Side-chain changes in a minibinder designed against a gammaproteobacterial toxin

The binder, a 75-residue miniprotein, covered a surface of a toxin from Gammaproteobacteria formed by a strand near the N-terminus and the helices following it. This surface combined hydrophobic side chains with many lysines and arginines. Both the structures and the effects described here came from computation, with no experimental measurement.

Target sequence: MSNSNGNTKFYLKKHARSDIAQIRSYTIKNWGDAQWQIYKQYLLQKFQNLANNPDIGITIDEISPNAFKFPLNEHVIYYLRRNKDIVIVGVLSASMSPEKHLRRKQDVIDETNG

Starting binder sequence: MITSDKYEKVEYKGKTLYEAKVTEDGEEITFYFDKEEYEANLDFGQALAKDEDGKEAILFQNDNGTVTEIDWDEQ

Backbone model:
């Protein structure tokens, strides 16, 4: 029996793809490819969990009622909830400045408006 | 119905690309993605690619790297 329909889809937008590429480069440089393989599987599982249960994130209602963030130990995931899926807009280091986090929140608004 | 061939490395103007031939509803579309997109997307199940005309799409993949869906609207 095919069960691919058991998982809600997530989409990685350009800012999120760029954030992930930076995480990959940093992780490989500092800890090697094996650590990156472990962390990317962790990120994949988190993205899929958020797609399946989008309401577990923290709403950022001052920006958009469908905009969420989800903190991890090392990063914050920024995403937009839609009717049938989620759009992941950013994956920022938790230690990055408030200004950079504010910019990523603006990128979520930009994805909402087109 | 979507089916796809195995990805192949190709060389184009000194750049390594990956090529996939994807059949959607009986029509074959050739997609190209650079090495970075291929490597970045295997475990996330999606890759940004361009068709022969340069039009962008996201290709969704199963665990074996076989394309299961083409999404033209997300870029």
């Amino acid at each position: 029996m095919s069960n691919s329909n058991g998982n809600t889809k997530f989409y990685l937008k350009k800012h999120a793809r760029s954030d992930i590429a930076q995480i990959r480069s940093y992780t490989i440089k500092n800890w090697g490819d094996a650590q990156w393989q472990i962390y990317k599987q962790y990120l994949l599982q988190k993205f899929q969990n958020l797609a399946n249960n989008p309401d577990i994130g923290i709403t950022i209602d001052e920006i958009s009622p469908n905009a969420f963030k989800f903190p991890l130990n090392e990063h914050v995931i920024y995403y937009l909830r839609r009717n049938k899926d989620i759009v992941i807009v950013g994956v920022l280091s938790a230690s990055m400045s408030p200004e950079k986090h504010l910019r990523r929140k603006q990128d979520v608004i930009d994805e909402t408006n087109g | 119905m979507i089916t796809s061939d195995k990805y192949e490395k190709v060389e184009y103007k000194g750049k390594t690309l990956y090529e996939a031939k994807v059949t959607e509803d009986g029509e074959e579309i050739t997609f190209y993605f650079d090495k970075e997109e291929y490597e970045a997307n295997l475990d996330f199940g999606q890759a940004l690619a361009k068709d022969e005309d340069g039009k962008e799409a996201i290709l969704f993949q199963n665990d074996n790297g076989t394309v299961t869906e083409i999404d033209w609207d997300e870029q």

Each step changed the binder and was compared with the parent sequence, the best design up to that point. Changes were carried forward only where stated.

The first step changed E to L at position 36 and E to A at position 39, both in the binder's helix. E36 had no stable contact, while E39 formed a salt bridge with target R24. The predicted effect was strongly negative, with no reliable placement of the binder. Alanine may have been too short to engage R24, although the leucine could also have contributed.

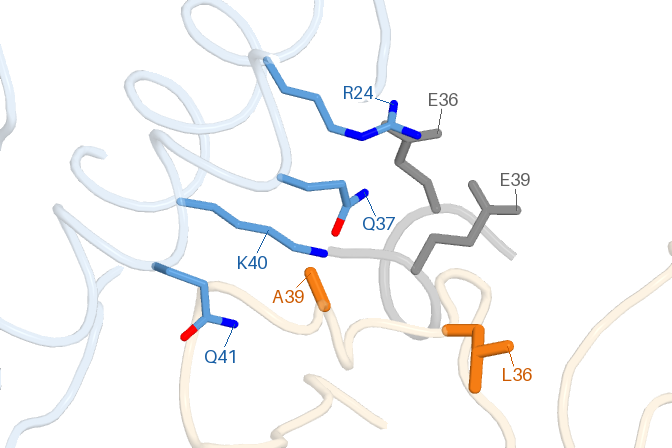
E to L at position 36 and E to A at position 39, overlaid on the parent complex near target R24 and K40, with old side chains gray, new ones orange and target residues blue. The close-ups each come from a single predicted structure, whose polar contacts are dashed; only those that persist from model to model count as bonds in the text.

Step 2 combined E to K at position 37, which paired with target R17, and F to Q at position 60, a strand residue lying against target K9 and Y11. The predicted effect was again strongly negative, and the binding mode became uncertain. Lysine would probably repel R17, and glutamine offered less nonpolar surface to Y11.

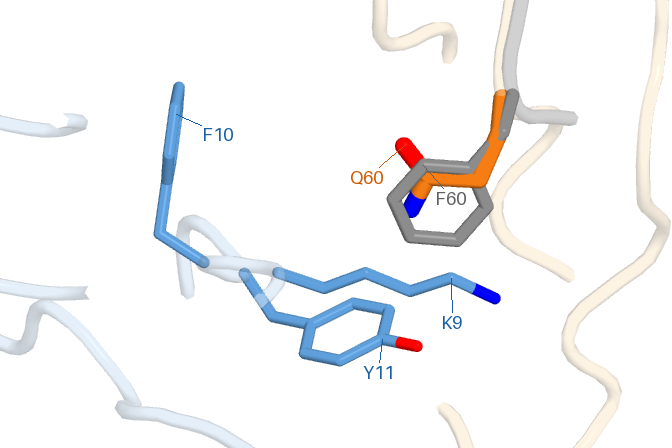
F to Q at position 60, with target K9, F10 and Y11.

Step 3 changed D to E at position 43 and F to A at position 44, in the helix. D43 formed a salt bridge with target K40, and F44 nestled among target L12, I20, K40, L43, L44 and F47. The predicted effect was strongly negative, leaving no dependable complex. Losing the ring plausibly emptied this hydrophobic pocket.

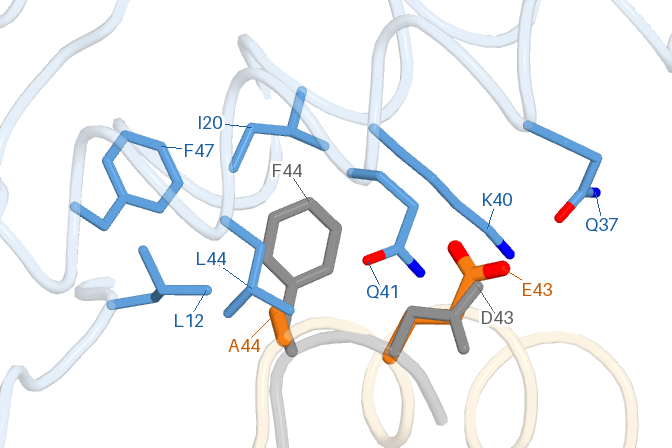
D to E at position 43 and F to A at position 44, overlaid on the parent complex with target L12, I20, K40 and F47.

Step 4 made the strand changes Q to Y at position 46 and L to W at position 48. Q46 hydrogen-bonded to the backbone of target F10 and L12, while L48 grazed target R17. A large negative effect was predicted, without a well-defined complex. Tyrosine probably could not reproduce the amide's hydrogen bonds, and either ring may have crowded the site.

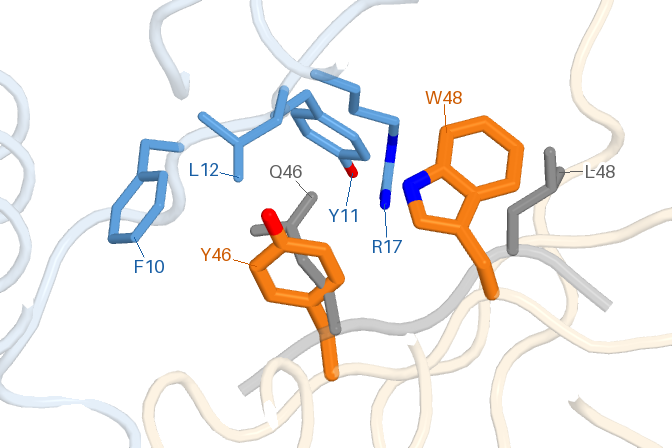
Q to Y at position 46 and L to W at position 48, overlaid on the parent complex with target F10, L12 and R17.

Step 5 changed E to A at position 36, which lacked a lasting contact, and E to D at position 37, the partner of target R17. The predicted effect was roughly neutral, and the parent sequence stayed. A36 brushed target A21, and D37 kept the salt bridge, suggesting that charge mattered more than length there.

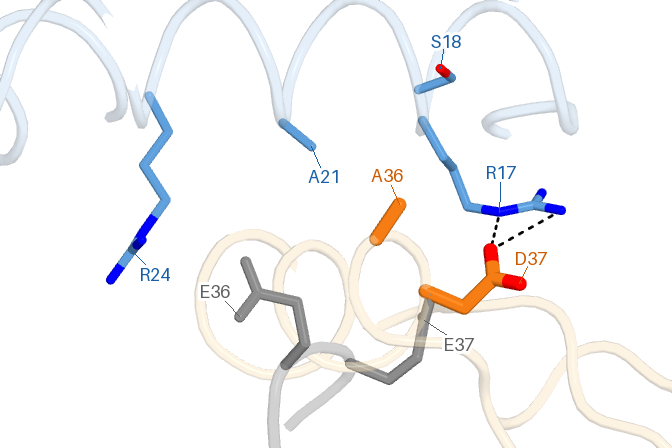
E to A at position 36 and E to D at position 37, with target R17 and A21.

Step 6 changed L to M at strand position 17 and A to L at helix position 40, neither of which consistently touched the target. The predicted effect was positive, and both changes entered the parent sequence. M17 remained outside the interface, but L40 rested against target R17, and binder D43 gained a hydrogen bond to target W36. Leucine covering the arginine's aliphatic stem was the likelier contributor.

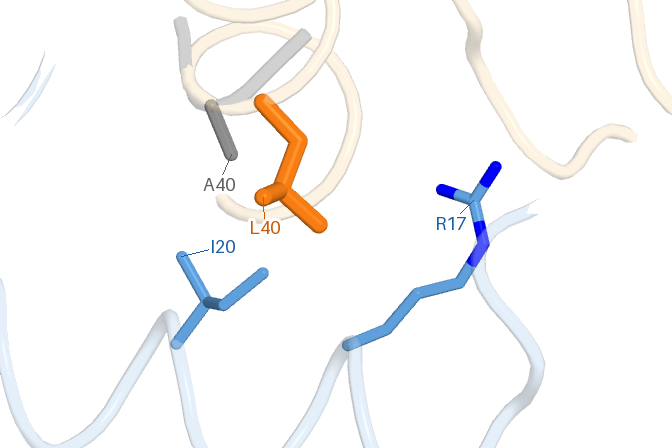
A to L at position 40, with target R17 and I20.

Step 7 changed E to Q at position 39, F to L at position 60 and D to E at position 71. E39 paired with target R24, F60 lay against target K9 and Y11, and strand residue D71 hydrogen-bonded to Y11. Together they had a positive predicted effect and were kept. Q39 still leaned on R24 without the salt bridge, L60 preserved the packing, and binder I58 now met Y11. The longer E71 traded its hydrogen bond for a salt bridge with target R82, a possible source of the gain.

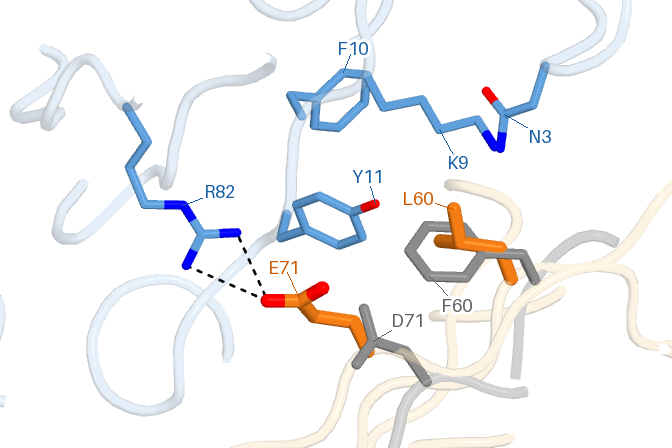
F to L at position 60 and D to E at position 71, with target K9, Y11 and R82.

Step 8 changed Q to N at position 46 and L to K at position 48. Besides bonding to the target backbone, Q46 now hydrogen-bonded to target R17, which L48 also touched. The predicted effect was strongly negative. N46 kept the bonds to F10 and L12 but lost R17, and binder E56 lost a salt bridge with target K14. Asparagine was probably too short, and K48 put positive charge against an arginine.

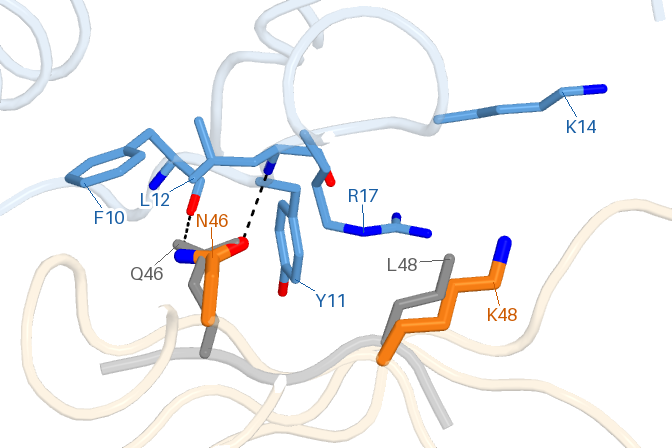
Q to N at position 46 and L to K at position 48, with target F10, L12, K14 and R17.

Step 9 changed L to Y at position 40, F to I at position 44 and E to V at position 71. L40 contacted target R17 and I20, F44 occupied the pocket, and E71 met target Y11 and R82. The predicted effect was strongly negative, and no trustworthy complex emerged. A poorly filled pocket, crowding by tyrosine or the missing acid could each have been responsible.

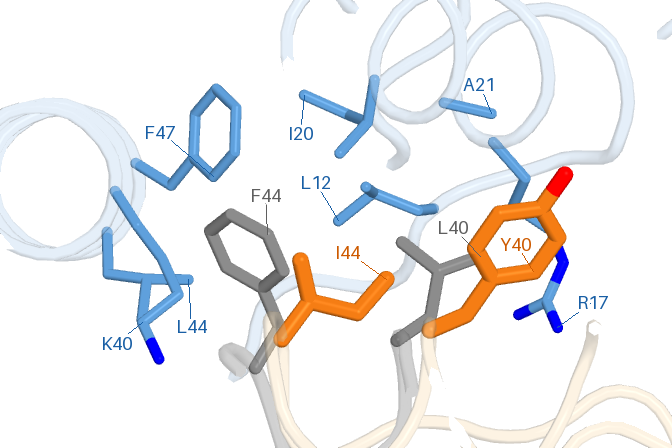
L to Y at position 40 and F to I at position 44, with target L12, R17, I20 and F47.

Step 10 changed only F to G at position 44, whose pocket now also included target W36. This had a large negative predicted effect, and the binder could not be placed reliably. The result isolated the importance of F44, probably as a hydrophobic anchor, though glycine may also have weakened the helix.

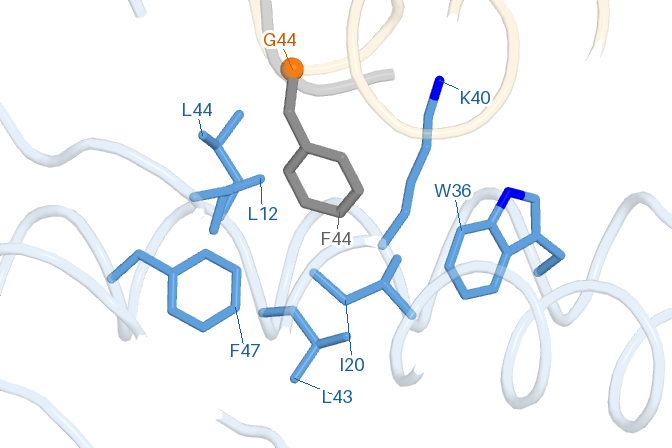
F to G at position 44, overlaid on the parent complex with target L12, I20, W36 and F47.

Step 11 changed D to E at position 43, L to Y at position 48 and E to K at loop position 74. These residues respectively touched target W36 and K40, lay against target R17, and skimmed target G114. The predicted effect was negative. E43 added a salt bridge with target R24 and Y48 reached target K14, but binder Q46 lost its hydrogen bond to R17. Binder D73 also approached target E111, and their repulsion may have offset the gains.

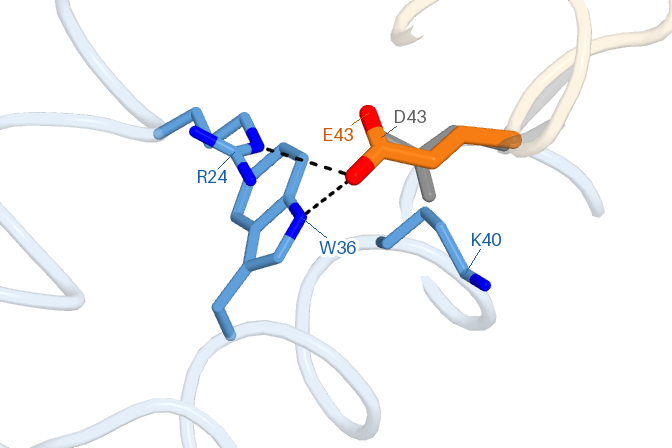
D to E at position 43, with target R24, W36 and K40.

Step 12 changed Y to R at position 38, a helix residue with no persistent target contact. The predicted effect was positive, and R38 joined the parent sequence. It made no stable contact either, and the hydrogen bond from binder Q46 to target R17 disappeared, so the contacts did not explain the gain.

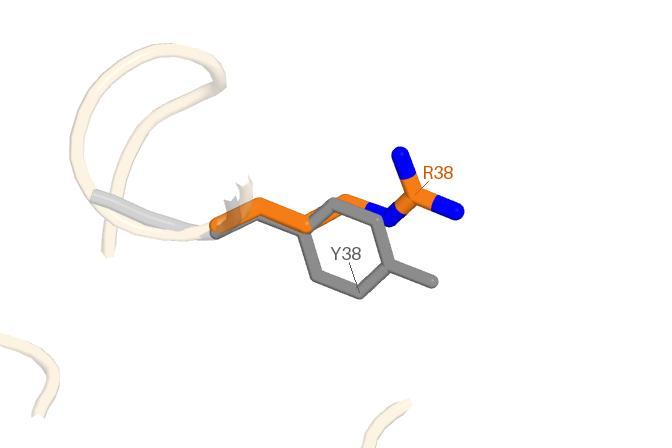
Y to R at position 38, with no target residue close enough to show.

Step 13 changed K to I at strand position 50 and D to K at loop position 63, both without regular target contacts. The predicted effect was strongly negative, with the binding mode unresolved. No direct contact accounted for this.

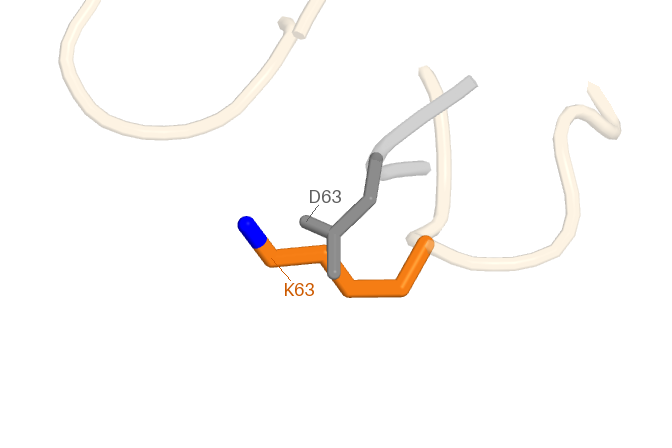
D to K at position 63, overlaid on the parent complex with no target residue nearby.

Step 14 changed G to D at position 65, E to V at position 69 and D to Q at position 73. Loop residue G65 made no stable contact, strand residue E69 paired with target K9 and hydrogen-bonded to target Y11, and loop residue D73 grazed target K13. A strongly negative effect was predicted. Q73 hydrogen-bonded to K13, but V69 lost its partners and binder L60 also left K9 and Y11. Removing the glutamate may have released this edge of the interface.

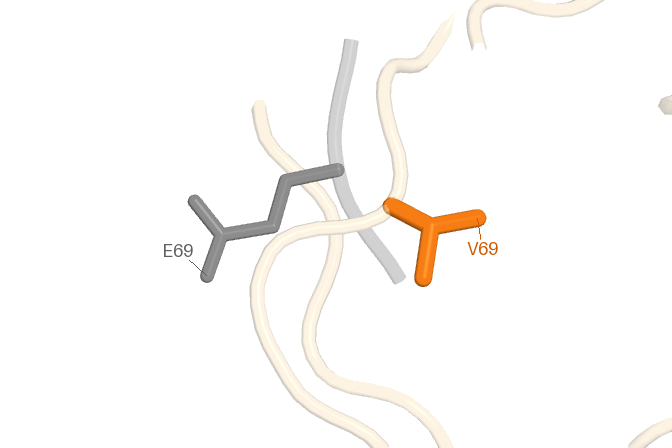
E to V at position 69, with the old binder overlaid on the new complex and no target residue nearby.

Step 15 changed Q to W at position 39 and D to E at position 43. Q39 hydrogen-bonded to target R24, and D43 engaged target R24, W36 and K40. The predicted effect was large and negative. W39 spread over target I20, A21 and R24, E43 retained only K40, and binder L40 lost target I20. The larger side chains probably disturbed the seating of the helix.

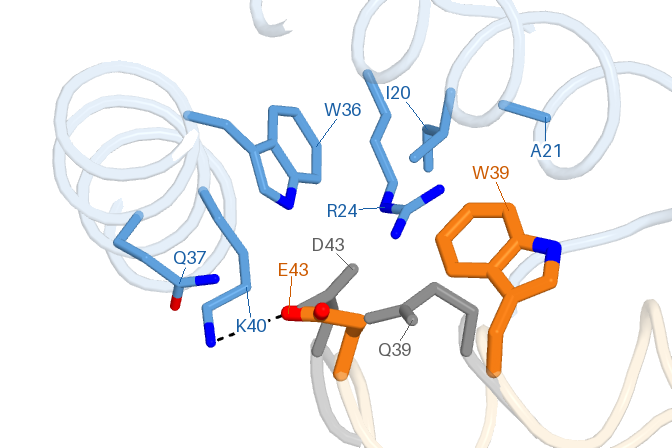
Q to W at position 39 and D to E at position 43, with target I20, R24, W36 and K40.

Step 16 made the loop changes T to L at position 66, which had no stable contact, and D to Q at position 73, which just reached target K13. Their predicted effect was positive, and both were adopted. L66 stayed clear of the target, while Q73 again hydrogen-bonded to K13. That bond may have helped, although it had not rescued step 14.

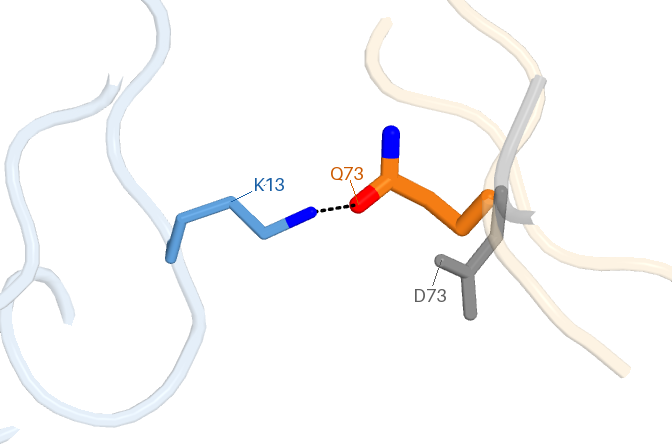
D to Q at position 73, with target K13.

Step 17 changed E to K at strand position 8 and D to K at position 63, neither in sustained contact with the target. The predicted effect was strongly negative. The binder shifted, although neither lysine made a stable contact. As in step 13, added positive charge may have been unfavorable near this basic surface.

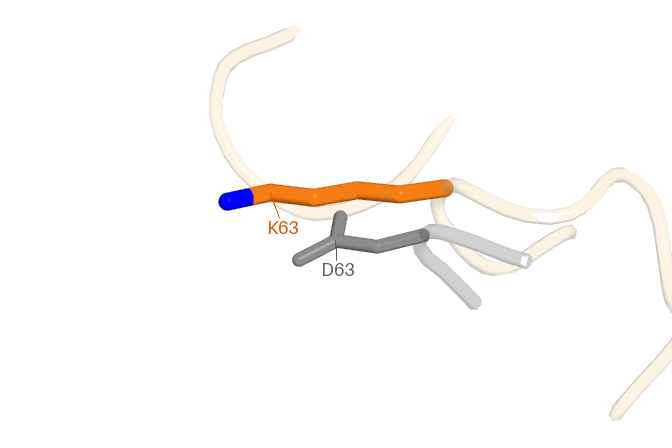
D to K at position 63, with the old binder overlaid on the new complex and no target residue nearby.

Step 18 changed E to Q at position 37, which paired with target R17, and A to F at strand position 47, which brushed the same arginine. The pair had a strongly negative predicted effect. Q37 offered R17 only a hydrogen bond, F47 found no lasting partner, and binder L48 lost target K14. Together with steps 2 and 5, this suggested that position 37 needed an acid.

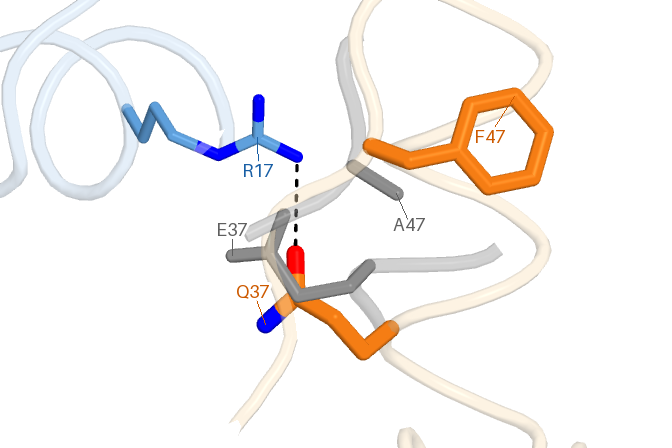
E to Q at position 37 and A to F at position 47, with target R17.

The best design was that of step 16, which also carried the changes from steps 6, 7 and 12. Its predicted effect relative to the start was strongly positive, and its interface was modelled with confidence.

Final binder sequence: MITSDKYEKVEYKGKTMYEAKVTEDGEEITFYFDKEERQLNLDFGQALAKDEDGKEAILLQNDNGLVTEIEWQEQ

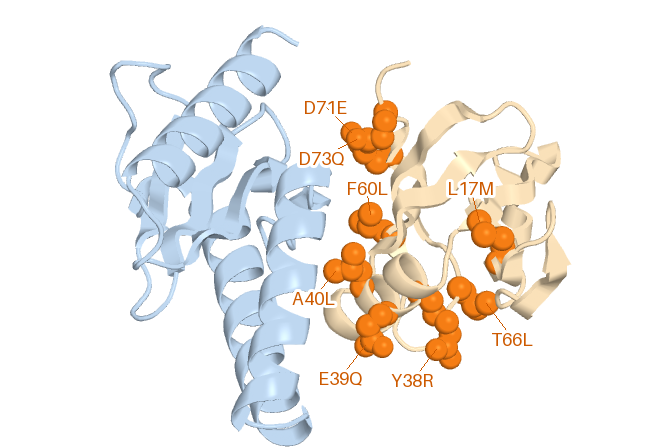
The final complex, with the target pale blue, the binder pale orange and side chains differing from the start as orange spheres.

Overall, the predictions favored phenylalanine at binder position 44, in the pocket lined by target L12, I20, W36 and F47, and glutamine at position 46 against the target backbone. Leucines suited positions 40 and 48 beside target R17, and position 60 beside target Y11. Acids were favored at binder positions 37, 43, 56, 69 and 71, facing target R17, K40, K14, K9 and R82 respectively, with aspartate preferred at position 43. Glutamines at positions 39 and 73 supplied hydrogen bonds to target R24 and K13. The predictions disfavored shrinking the side chain at position 44, placing large rings at positions 39, 46 or 48, removing the acids at 37 or 69, and adding lysines even away from the interface. Apart from the need for F44, these preferences largely rested on changes made in combination.